Side chain substitutions in a minibinder for a CoA-binding protein

The target is a CoA-binding protein from Burkholderiaceae, or possibly one domain of it. The site is a largely hydrophobic surface of helices and strands, bordered by loops and scattered charges.

Target sequence: MTVRNLDAVFQPKSVAVIGASQRAGSIGNMVWQRLIEGGFDGPLFAVNPRHAGEFAQFDGRPVVADAGDLPEAPTVALICTRPSTWPALVHRLGGMGTRAAIILGEVKNDEDRADLRHALAAARPHLLRIVGPGSLGA

The starting design is a 64-residue minibinder that meets this surface with an N-terminal loop and two helices.

Starting sequence: DRPRFWSDEEFERLFRELVEEYREAGRPESPRFRAILEAILAAFFELSGNPDLAERLRRMLASV

Predicted starting complex, target first:
């Protein structure tokens, strides 16, 4: 079965970092800065709720407050936010046509595991691939 | 407290899966996917304090 062969994931047209941040020490900052410093050659977007809606930019790249405000569905989304946000994010991204979401947050307790389960369920109707803690055991 | 990544075991397993899936897909030249993996690995290196694991995974990524 080759449904897992996701050429869109391996050659993504665009990437969004959900929870990108300019605050040093955060996962969102480290991931964002490495993509910028590595000269990522495709469309790269940041989502940060603290950025109220102007033509805000991080390092010359667009920043929006909500994933639904992105100018296009990212092929791949890197999710650096807390578990309580994951189900709604996955539902939104799946409805937009995103092909994969990589969840970079830690699952520390039963509430976080429930949030992950809800996010995995939200992905099913959209054929969105989720990569994250515990996803390999399913 | 500070944001945390997955446990070392979970990170290694996930990172290996991504690299293995890339290898199984025929290893197309993909600077964008490599950049994603390098960004994730760099964040892990900064947060985990496990340089031996980070180096092993970096070598694995370089092998593709």
């Amino acid at each position: 079965m080759t449904v897992r062969n996701l050429d869109a994931v391996f050659q993504p047209k665009s990437v969004a970092v959900i929870g990108a941040s300019q605050r040093a020490g955060s996962i969102g900052n480290m991931v964002w800065q490495r993509l910028i410093e590595g000269g990522f050659d495709g469309p790269l977007f940041a989502v940060n709720p603290r950025h109220a809606g102007e033509f805000a930019q991080f390092d010359g790249r667009p920043v929006v407050a909500d994933a639904g405000d992105l100018p296009e569905a990212p092929t791949v989304a890197l999710i650096c936010t807390r578990p309580s946000t994951w189900p709604a994010l996955v539902h939104r991204l799946g409805g937009m046509g995103t092909r994969a979401a990589i969840i970079l947050g830690e699952v520390k307790n039963d509430e976080d595991r429930a949030d992950l389960r809800h996010a995995l369920a939200a992905a099913r109707p959209h054929l969105l691939r989720i990569v994250g803690p515990g996803s390999l055991g399913a | 407290d500070r944001p945390r990544f997955w446990s070392d075991e979970e990170f290694e397993r996930l990172f290996r899966e991504l690299v293995e899936e890339y290898r199984e897909a025929g290893r197309p030249e993909s600077p964008r996917f490599r950049a994603i993996l390098e960004a994730i690995l760099a964040a892990f290196f900064e947060l985990s304090g496990n340089p031996d694991l980070a180096e092993r995974l970096r070598r694995m990524l370089a092998s593709v």

All structures and binding outcomes here are computational predictions, and none has been measured. Each mutant carries substitutions in the binder and is compared with the working design, the best so far, which at first is the starting sequence.

What happens with Leu18 to Ile and Glu21 to Gln? Predicted binding is essentially unchanged, and neither substitution is kept. In the first helix, Ile18 rests on the target's Val131 just as leucine does. Gln21 trades the salt bridge with target Arg129 for a hydrogen bond and also lies against target Phe10, so a neutral polar partner for that arginine seems acceptable.

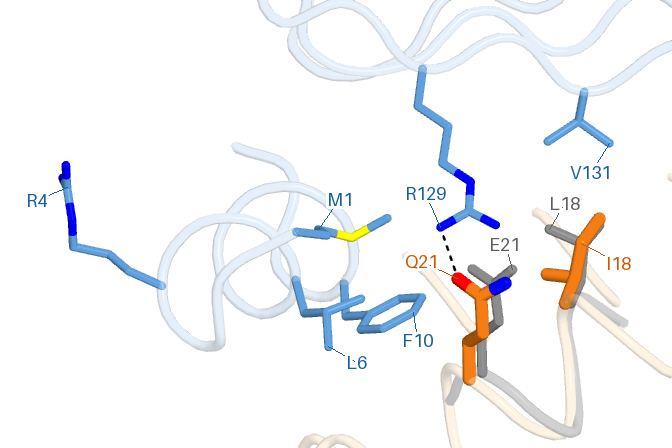
Leu18 to Ile and Glu21 to Gln near target Phe10, Arg129 and Val131, with old side chains gray, new ones orange and target residues blue. Here and below, any dashes link polar atoms that lie close in one sampled model; the text counts only contacts that most of the models share.

How does the binder fare with Glu17 to Gln and Ala39 to Ile? This mutant is a much poorer predicted binder. Gln17 gives up the salt bridge to target Arg129 and finds no lasting replacement. In the second helix, Ile39 adds target Val31 and Leu78 to alanine's contacts with Arg34 and Leu35. The binder shifts, however, and its Trp6 comes away from target Ile103. The branched side chain may need more room than the site offers, though the lost charge could also matter.

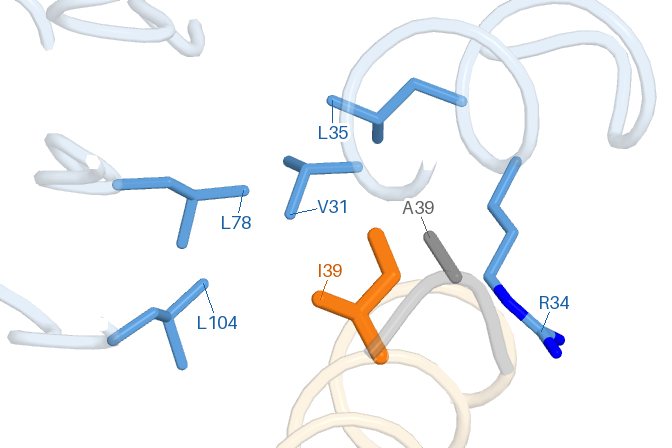
Ala39 to Ile among target Val31, Arg34, Leu35 and Leu78.

What about Glu17 to Arg, Phe33 to Leu and Glu46 to Arg? Predicted binding is reduced. Arg17 touches target Val3 instead of pairing with Arg129, whose charge it now shares. Leu33 preserves the contacts with target Val9 and Phe10, while Arg46 stays on target Met30, reaches Ile27 and hydrogen bonds to the Gly25 backbone. The pose moves here too, and both replacements of Glu17 are consistent with a preference for an acid there.

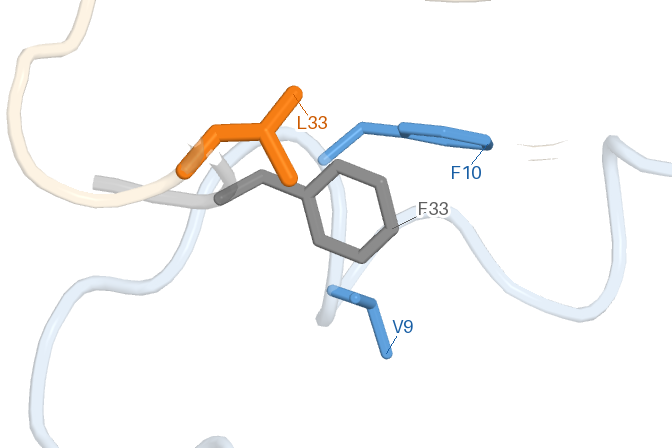
Phe33 to Leu beside target Val9 and Phe10.

What comes of Glu21 to Phe, Ala35 to Leu and Ala43 to Trp? The result is a far poorer predicted binder. Phe21 lies against target Val9, Phe10 and Arg129, but cannot form glutamate's salt bridge. On the second helix, Leu35 reaches target Gly38 and Phe40, and Trp43 extends from target Met30 to Ile27. Meanwhile the binder's Trp6 loses target Ile103, and its Leu47 loses target Ile27. The added bulk may come at the expense of existing contacts.

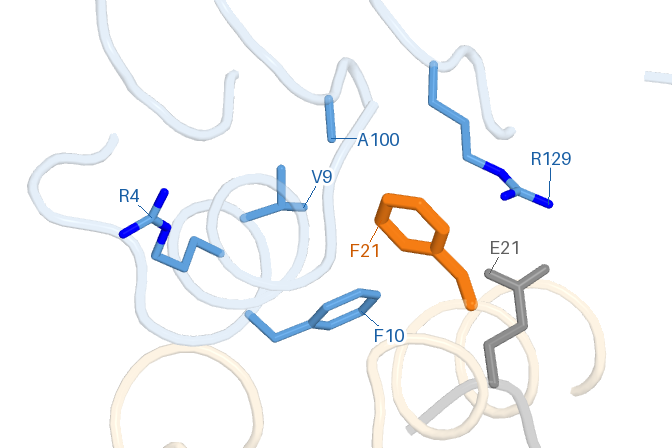
Glu21 to Phe near target Val9, Phe10 and Arg129.

Where do Glu21 to Lys, Pro28 to Lys and Leu41 to Ile lead? They reduce predicted binding. Lys21 touches target Phe10 but no longer pairs with Arg129, as expected of two positive groups. Lys28, between the helices, loses proline's faint contact with target Gln11, and position 41 has no consistent target contact with either side chain. The missing partner for Arg129 is a plausible cause, although the other substitutions could affect the binder's own fold.

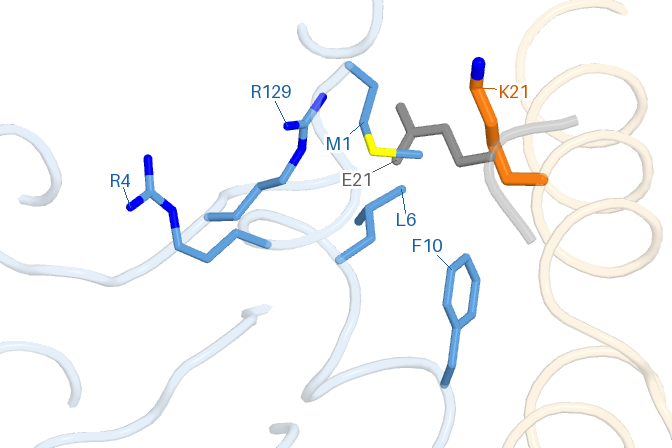
Glu21 to Lys near target Phe10 and Arg129.

What is the effect of Arg13 to Ile and Arg32 to Trp? Predicted binding is greatly reduced. Ile13 gives the first helix a new contact with target Leu136. Arg32, early in the second helix, forms a salt bridge with target Asp41 and hydrogen bonds to the backbone of Pro12 and Lys13. Trp32 still lies against target Pro12, Phe40 and Asp41, and hydrogen bonds to the aspartate, but the salt bridge and backbone bonds are gone. Filling this space is apparently no substitute for arginine's charged, multi-donor tip.

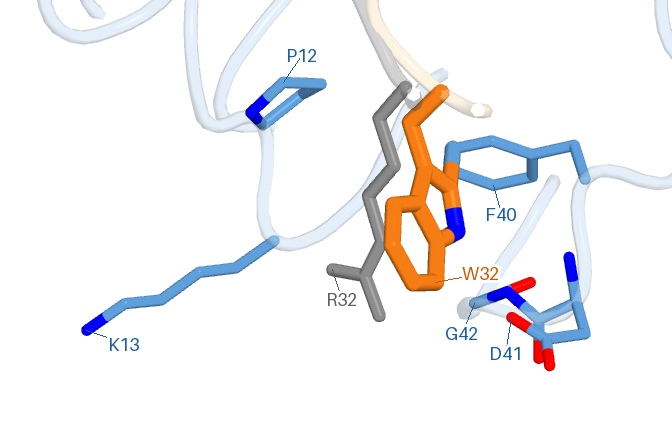
Arg32 to Trp among target Pro12, Lys13, Phe40 and Asp41.

How do Phe5 to Tyr and Ile40 to Val compare? Together they make a much poorer predicted binder. Phe5, in the N-terminal loop, sits on target Ile27 and Leu104, whereas Tyr5 lies against Val107 and Pro133 in a shifted pose. The shorter Val40 keeps target Ile102 but loses Leu104, and the binder's Trp6 loses its hydrogen bonds to the target backbone. Both substitutions withdraw from the same target leucine, suggesting that covering it matters.

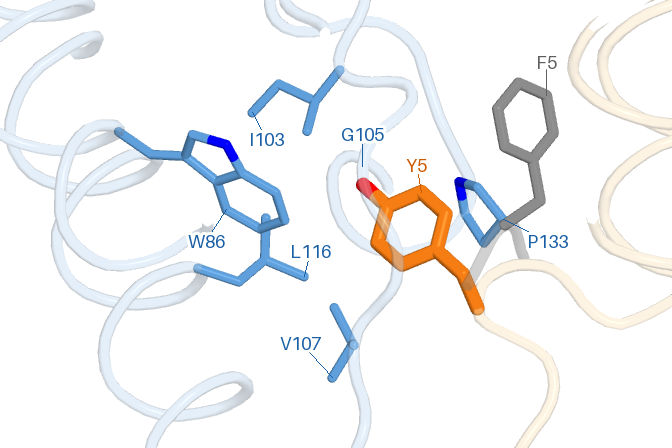
Phe5 to Tyr near target Gly105, Val107 and Pro133, with the old binder overlaid on the new pose.

What follows from Pro3 to Leu, Glu21 to Gln and Phe33 to Tyr? Predicted binding stays about the same, so the starting sequence remains the working design. Where proline makes no lasting contact, Leu3 reaches target Ile27, Cys80, Thr81 and Gly105. Gln21 again hydrogen bonds to target Arg129, and Tyr33 keeps phenylalanine's place on target Val9 and Phe10. The extra contact at position 3 brings no net gain in this combination.

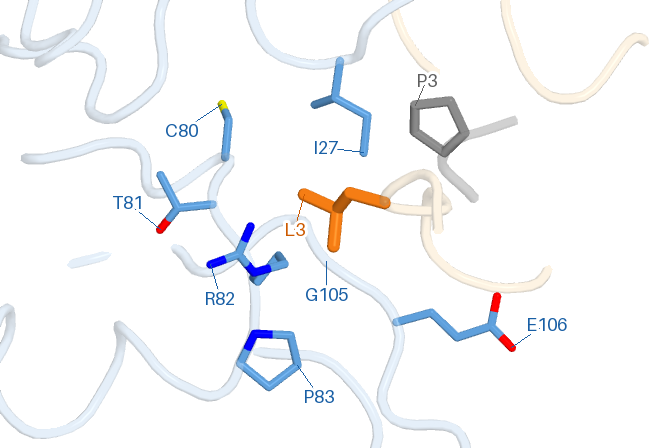
Pro3 to Leu near target Ile27, Cys80, Thr81 and Gly105.

And Phe5 to Ala, Arg13 to Phe and Glu21 to Arg? This is a poorer predicted binder. Ala5 no longer reaches target Ile27 or Leu104, and the binder's Ile40 also loses that leucine. Arg21 abandons the pairing with target Arg129 and only grazes Phe10. Phe13 picks up target Leu136, which apparently cannot offset the lost hydrophobic cover and salt bridge.

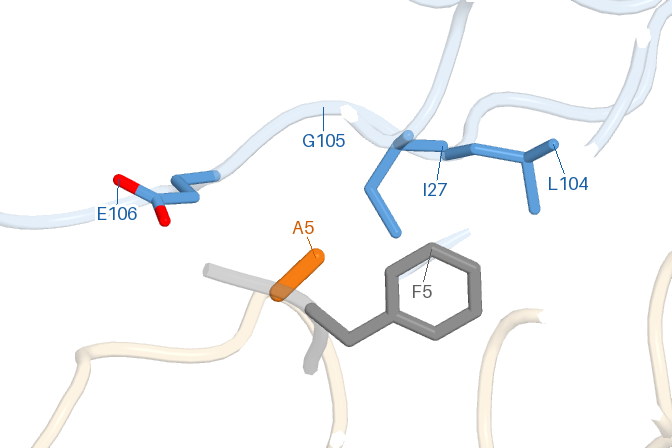
Phe5 to Ala near target Ile27 and Leu104.

What happens with Pro3 to Glu and Phe5 to Met? Predicted binding is improved, and this mutant becomes the working design. Unlike proline, Glu3 engages the target, forming a salt bridge with Arg23, hydrogen bonding to the backbone of Gly25 and Ile27, and resting against Ser26 and Ile27. Met5 retains phenylalanine's contacts with target Ile27 and Leu104. A polar anchor beside a flexible hydrophobic side chain seems to suit this edge of the site, though their separate contributions are unknown.

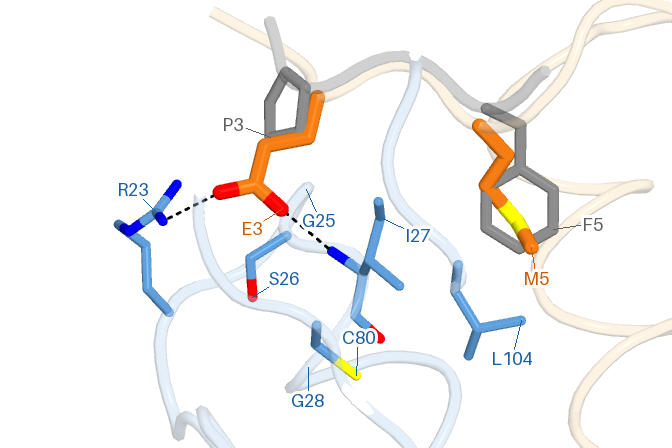
Pro3 to Glu and Phe5 to Met near target Arg23, Gly25, Ser26, Ile27 and Leu104.

How does this design respond to Met5 to Lys and Ala42 to Leu? Its predicted binding is sharply reduced. Lys5 leaves target Ile27 and Leu104, making a backbone hydrogen bond with Glu106 instead, and the binder's Glu3 loses its salt bridge to target Arg23. Leu42 touches target Arg34 just as alanine does. The likelier culprit is the charge at position 5, which is ill suited to a hydrophobic patch.

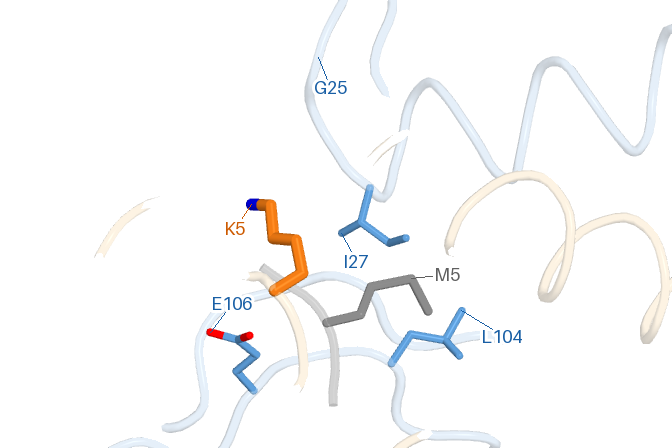
Met5 to Lys near target Ile27, Leu104 and Glu106.

What about Arg32 to Gln and Ala39 to Phe? The mutant is a far poorer predicted binder, and no reliable pose emerges, so its contacts cannot be read. Glutamine lacks the charge that Arg32 offers target Asp41, and phenylalanine may crowd the spot where Ala39 meets target Val31 and Leu35. Either explanation would fit the earlier mutants at these positions.

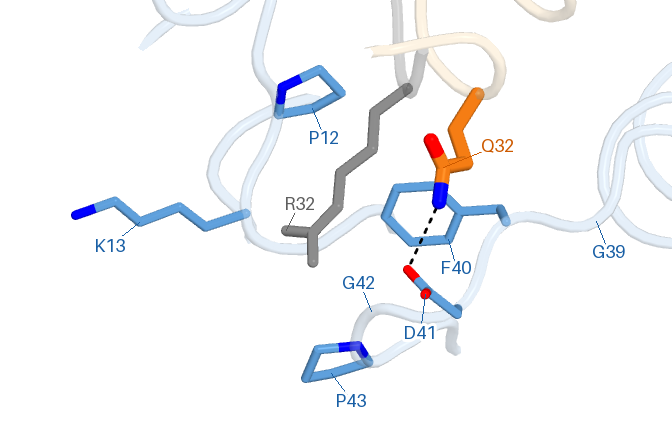
Arg32 to Gln with target Pro12, Lys13, Phe40 and Asp41.

What do Met5 to Phe, Arg32 to Gly and Leu47 to Gln do? They greatly reduce predicted binding. The restored Phe5 covers target Ile27 and Leu104 as methionine does. Near the end of the second helix, Gln47 keeps target Met30 but lets go of Gly25 and Ile27. Gly32 merely brushes target Phe40, with all of arginine's polar bonds gone. That loss is the leading suspect, and glycine may also loosen the helix.

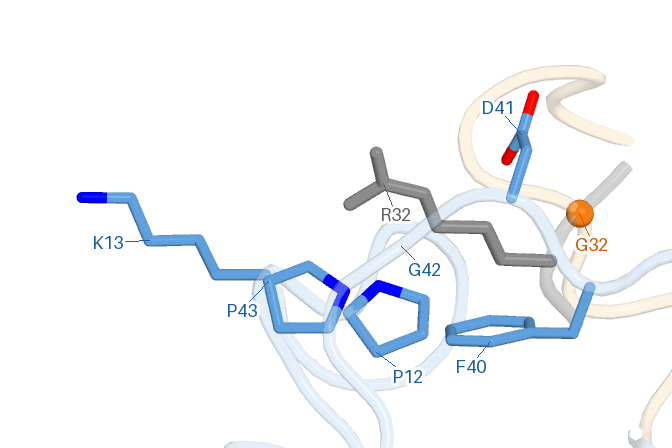
Arg32 to Gly near target Pro12, Lys13, Phe40 and Asp41.

How do Tyr22 to Asp, Arg32 to Lys and Leu47 to Gly turn out? Predicted binding is much reduced, and the binder adopts a different pose. Asp22 loses tyrosine's contact with target Phe10, and Gly47 loses leucine's contacts with target Gly25, Ile27 and Met30. Lys32 keeps the positive charge yet only skims target Gly38, Gly39 and Asp41. Charge alone may not replace arginine's hydrogen bonding geometry, but the hydrophobic losses cloud the comparison.

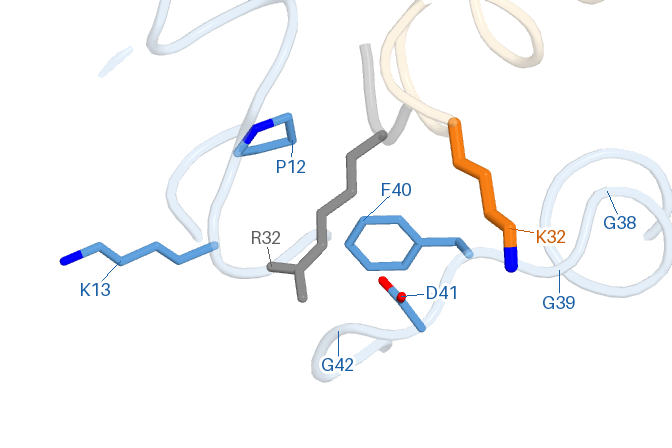
Arg32 to Lys near target Gly38, Gly39 and Asp41.

What results from Ala43 to Met and Glu46 to Asn? This mutant is a poorer predicted binder. Ala43 only lightly touches target Met30 and Val31, while Met43 presses against both and reaches Ile27 and Leu104. Asn46 stays on target Met30. Elsewhere, the binder's Met5 loses target Ile27 and its Arg4 loses a backbone hydrogen bond to target Glu106. As with tryptophan, a larger residue at position 43 may compete with other binder side chains for the same surface.

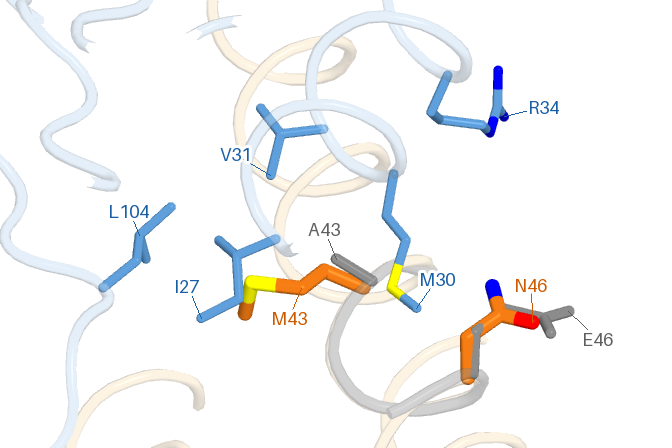
Ala43 to Met and Glu46 to Asn near target Ile27, Met30, Val31 and Leu104.

What is the outcome of Arg4 to Glu, Phe33 to Met and Ala42 to Glu? Predicted binding is greatly reduced. Arg4 lies along target Glu106 and hydrogen bonds to it backbone to backbone, whereas Glu4 loses that bond and puts two negative charges close together. Met33 gives up phenylalanine's packing on target Val9 and Phe10, and Glu42 still touches target Arg34. Repulsion and weaker hydrophobic contact could both contribute.

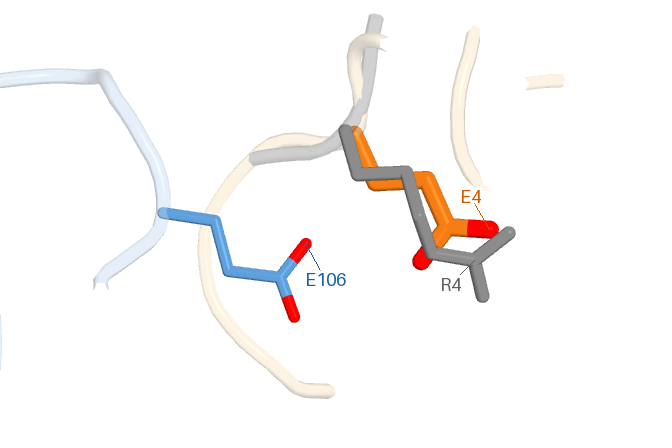
Arg4 to Glu beside target Glu106.

How does the binder fare with Trp6 to Leu, Leu37 to Met and Leu47 to Gln? It is a better predicted binder, and all three substitutions enter the working design. Trp6 spreads over target Ile102, Ile103, Leu104, Gly132 and Pro133 and hydrogen bonds to the Ile103 backbone. The smaller Leu6 touches target Leu104, Gly105 and Pro133 and pairs its backbone with that of Leu104. The binder's Leu14 now reaches target Ile102, and its Glu17 regains the starting design's salt bridge to target Arg129, although Glu3 loses some contacts.

Position 37 has no lasting target contact before or after, and Gln47 again keeps only target Met30. Leucine at position 6 may let the loop and first helix settle more closely, but no mutant tests it alone. The presence of Gln47 here also strengthens the suspicion that Gly32 accounts for the earlier drop.

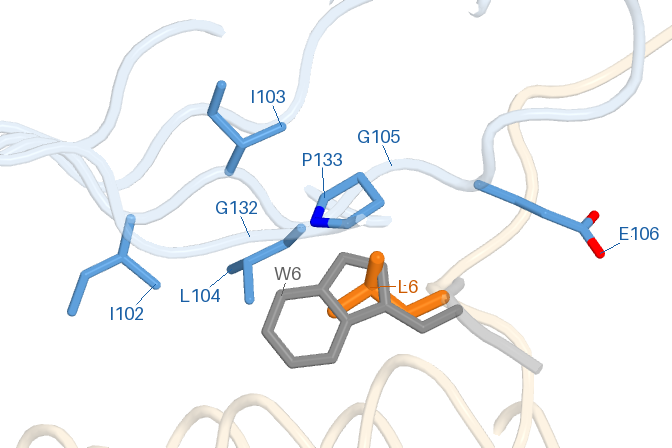
Trp6 to Leu near target Ile102, Ile103, Leu104, Gly105 and Pro133.

This mutant is the best overall, a much better predicted binder than the starting design, with a confidently modelled interface. It carries Pro3 to Glu, Phe5 to Met, Trp6 to Leu, Leu37 to Met and Leu47 to Gln.

Final sequence: DRERMLSDEEFERLFRELVEEYREAGRPESPRFRAIMEAILAAFFEQSGNPDLAERLRRMLASV

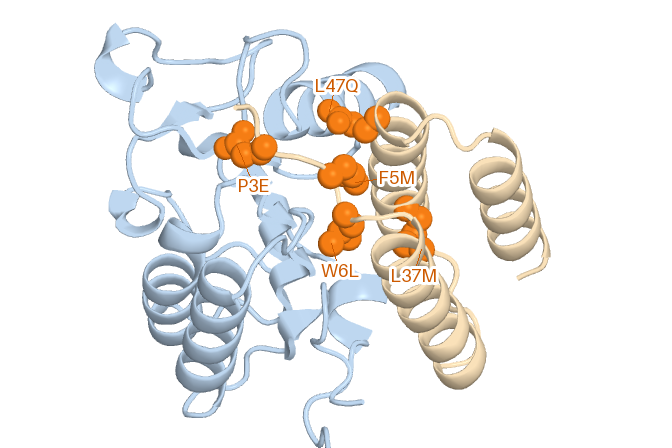
The final complex, with the target pale blue, the binder pale orange and side chains that differ from the start as orange spheres.

Since every mutant combines substitutions, preferences at single positions remain inferences. The predictions favor a hydrophobic center, with binder Met5 and Ile40 covering target Leu104, Leu6 beside them, Leu14 and Leu18 on target Val131, and Ile36 on target Val15 and Leu78. They also favor aromatic residues at binder positions 22 and 33, against target Phe10. Around that center they favor matched polar partners: binder Glu3 for target Arg23, Arg4 for target Glu106, Glu17 and either Glu or Gln at 21 for target Arg129, and especially Arg32 for target Asp41 and the nearby backbone.

The predictions argue against replacing binder Arg32, placing positive charges at 17 or 21 or an acid at 4, making position 5 tiny or polar, and enlarging Ala39 or Ala43. They favor side chains that fit while preserving their neighbors' contacts over those that simply touch more of the target.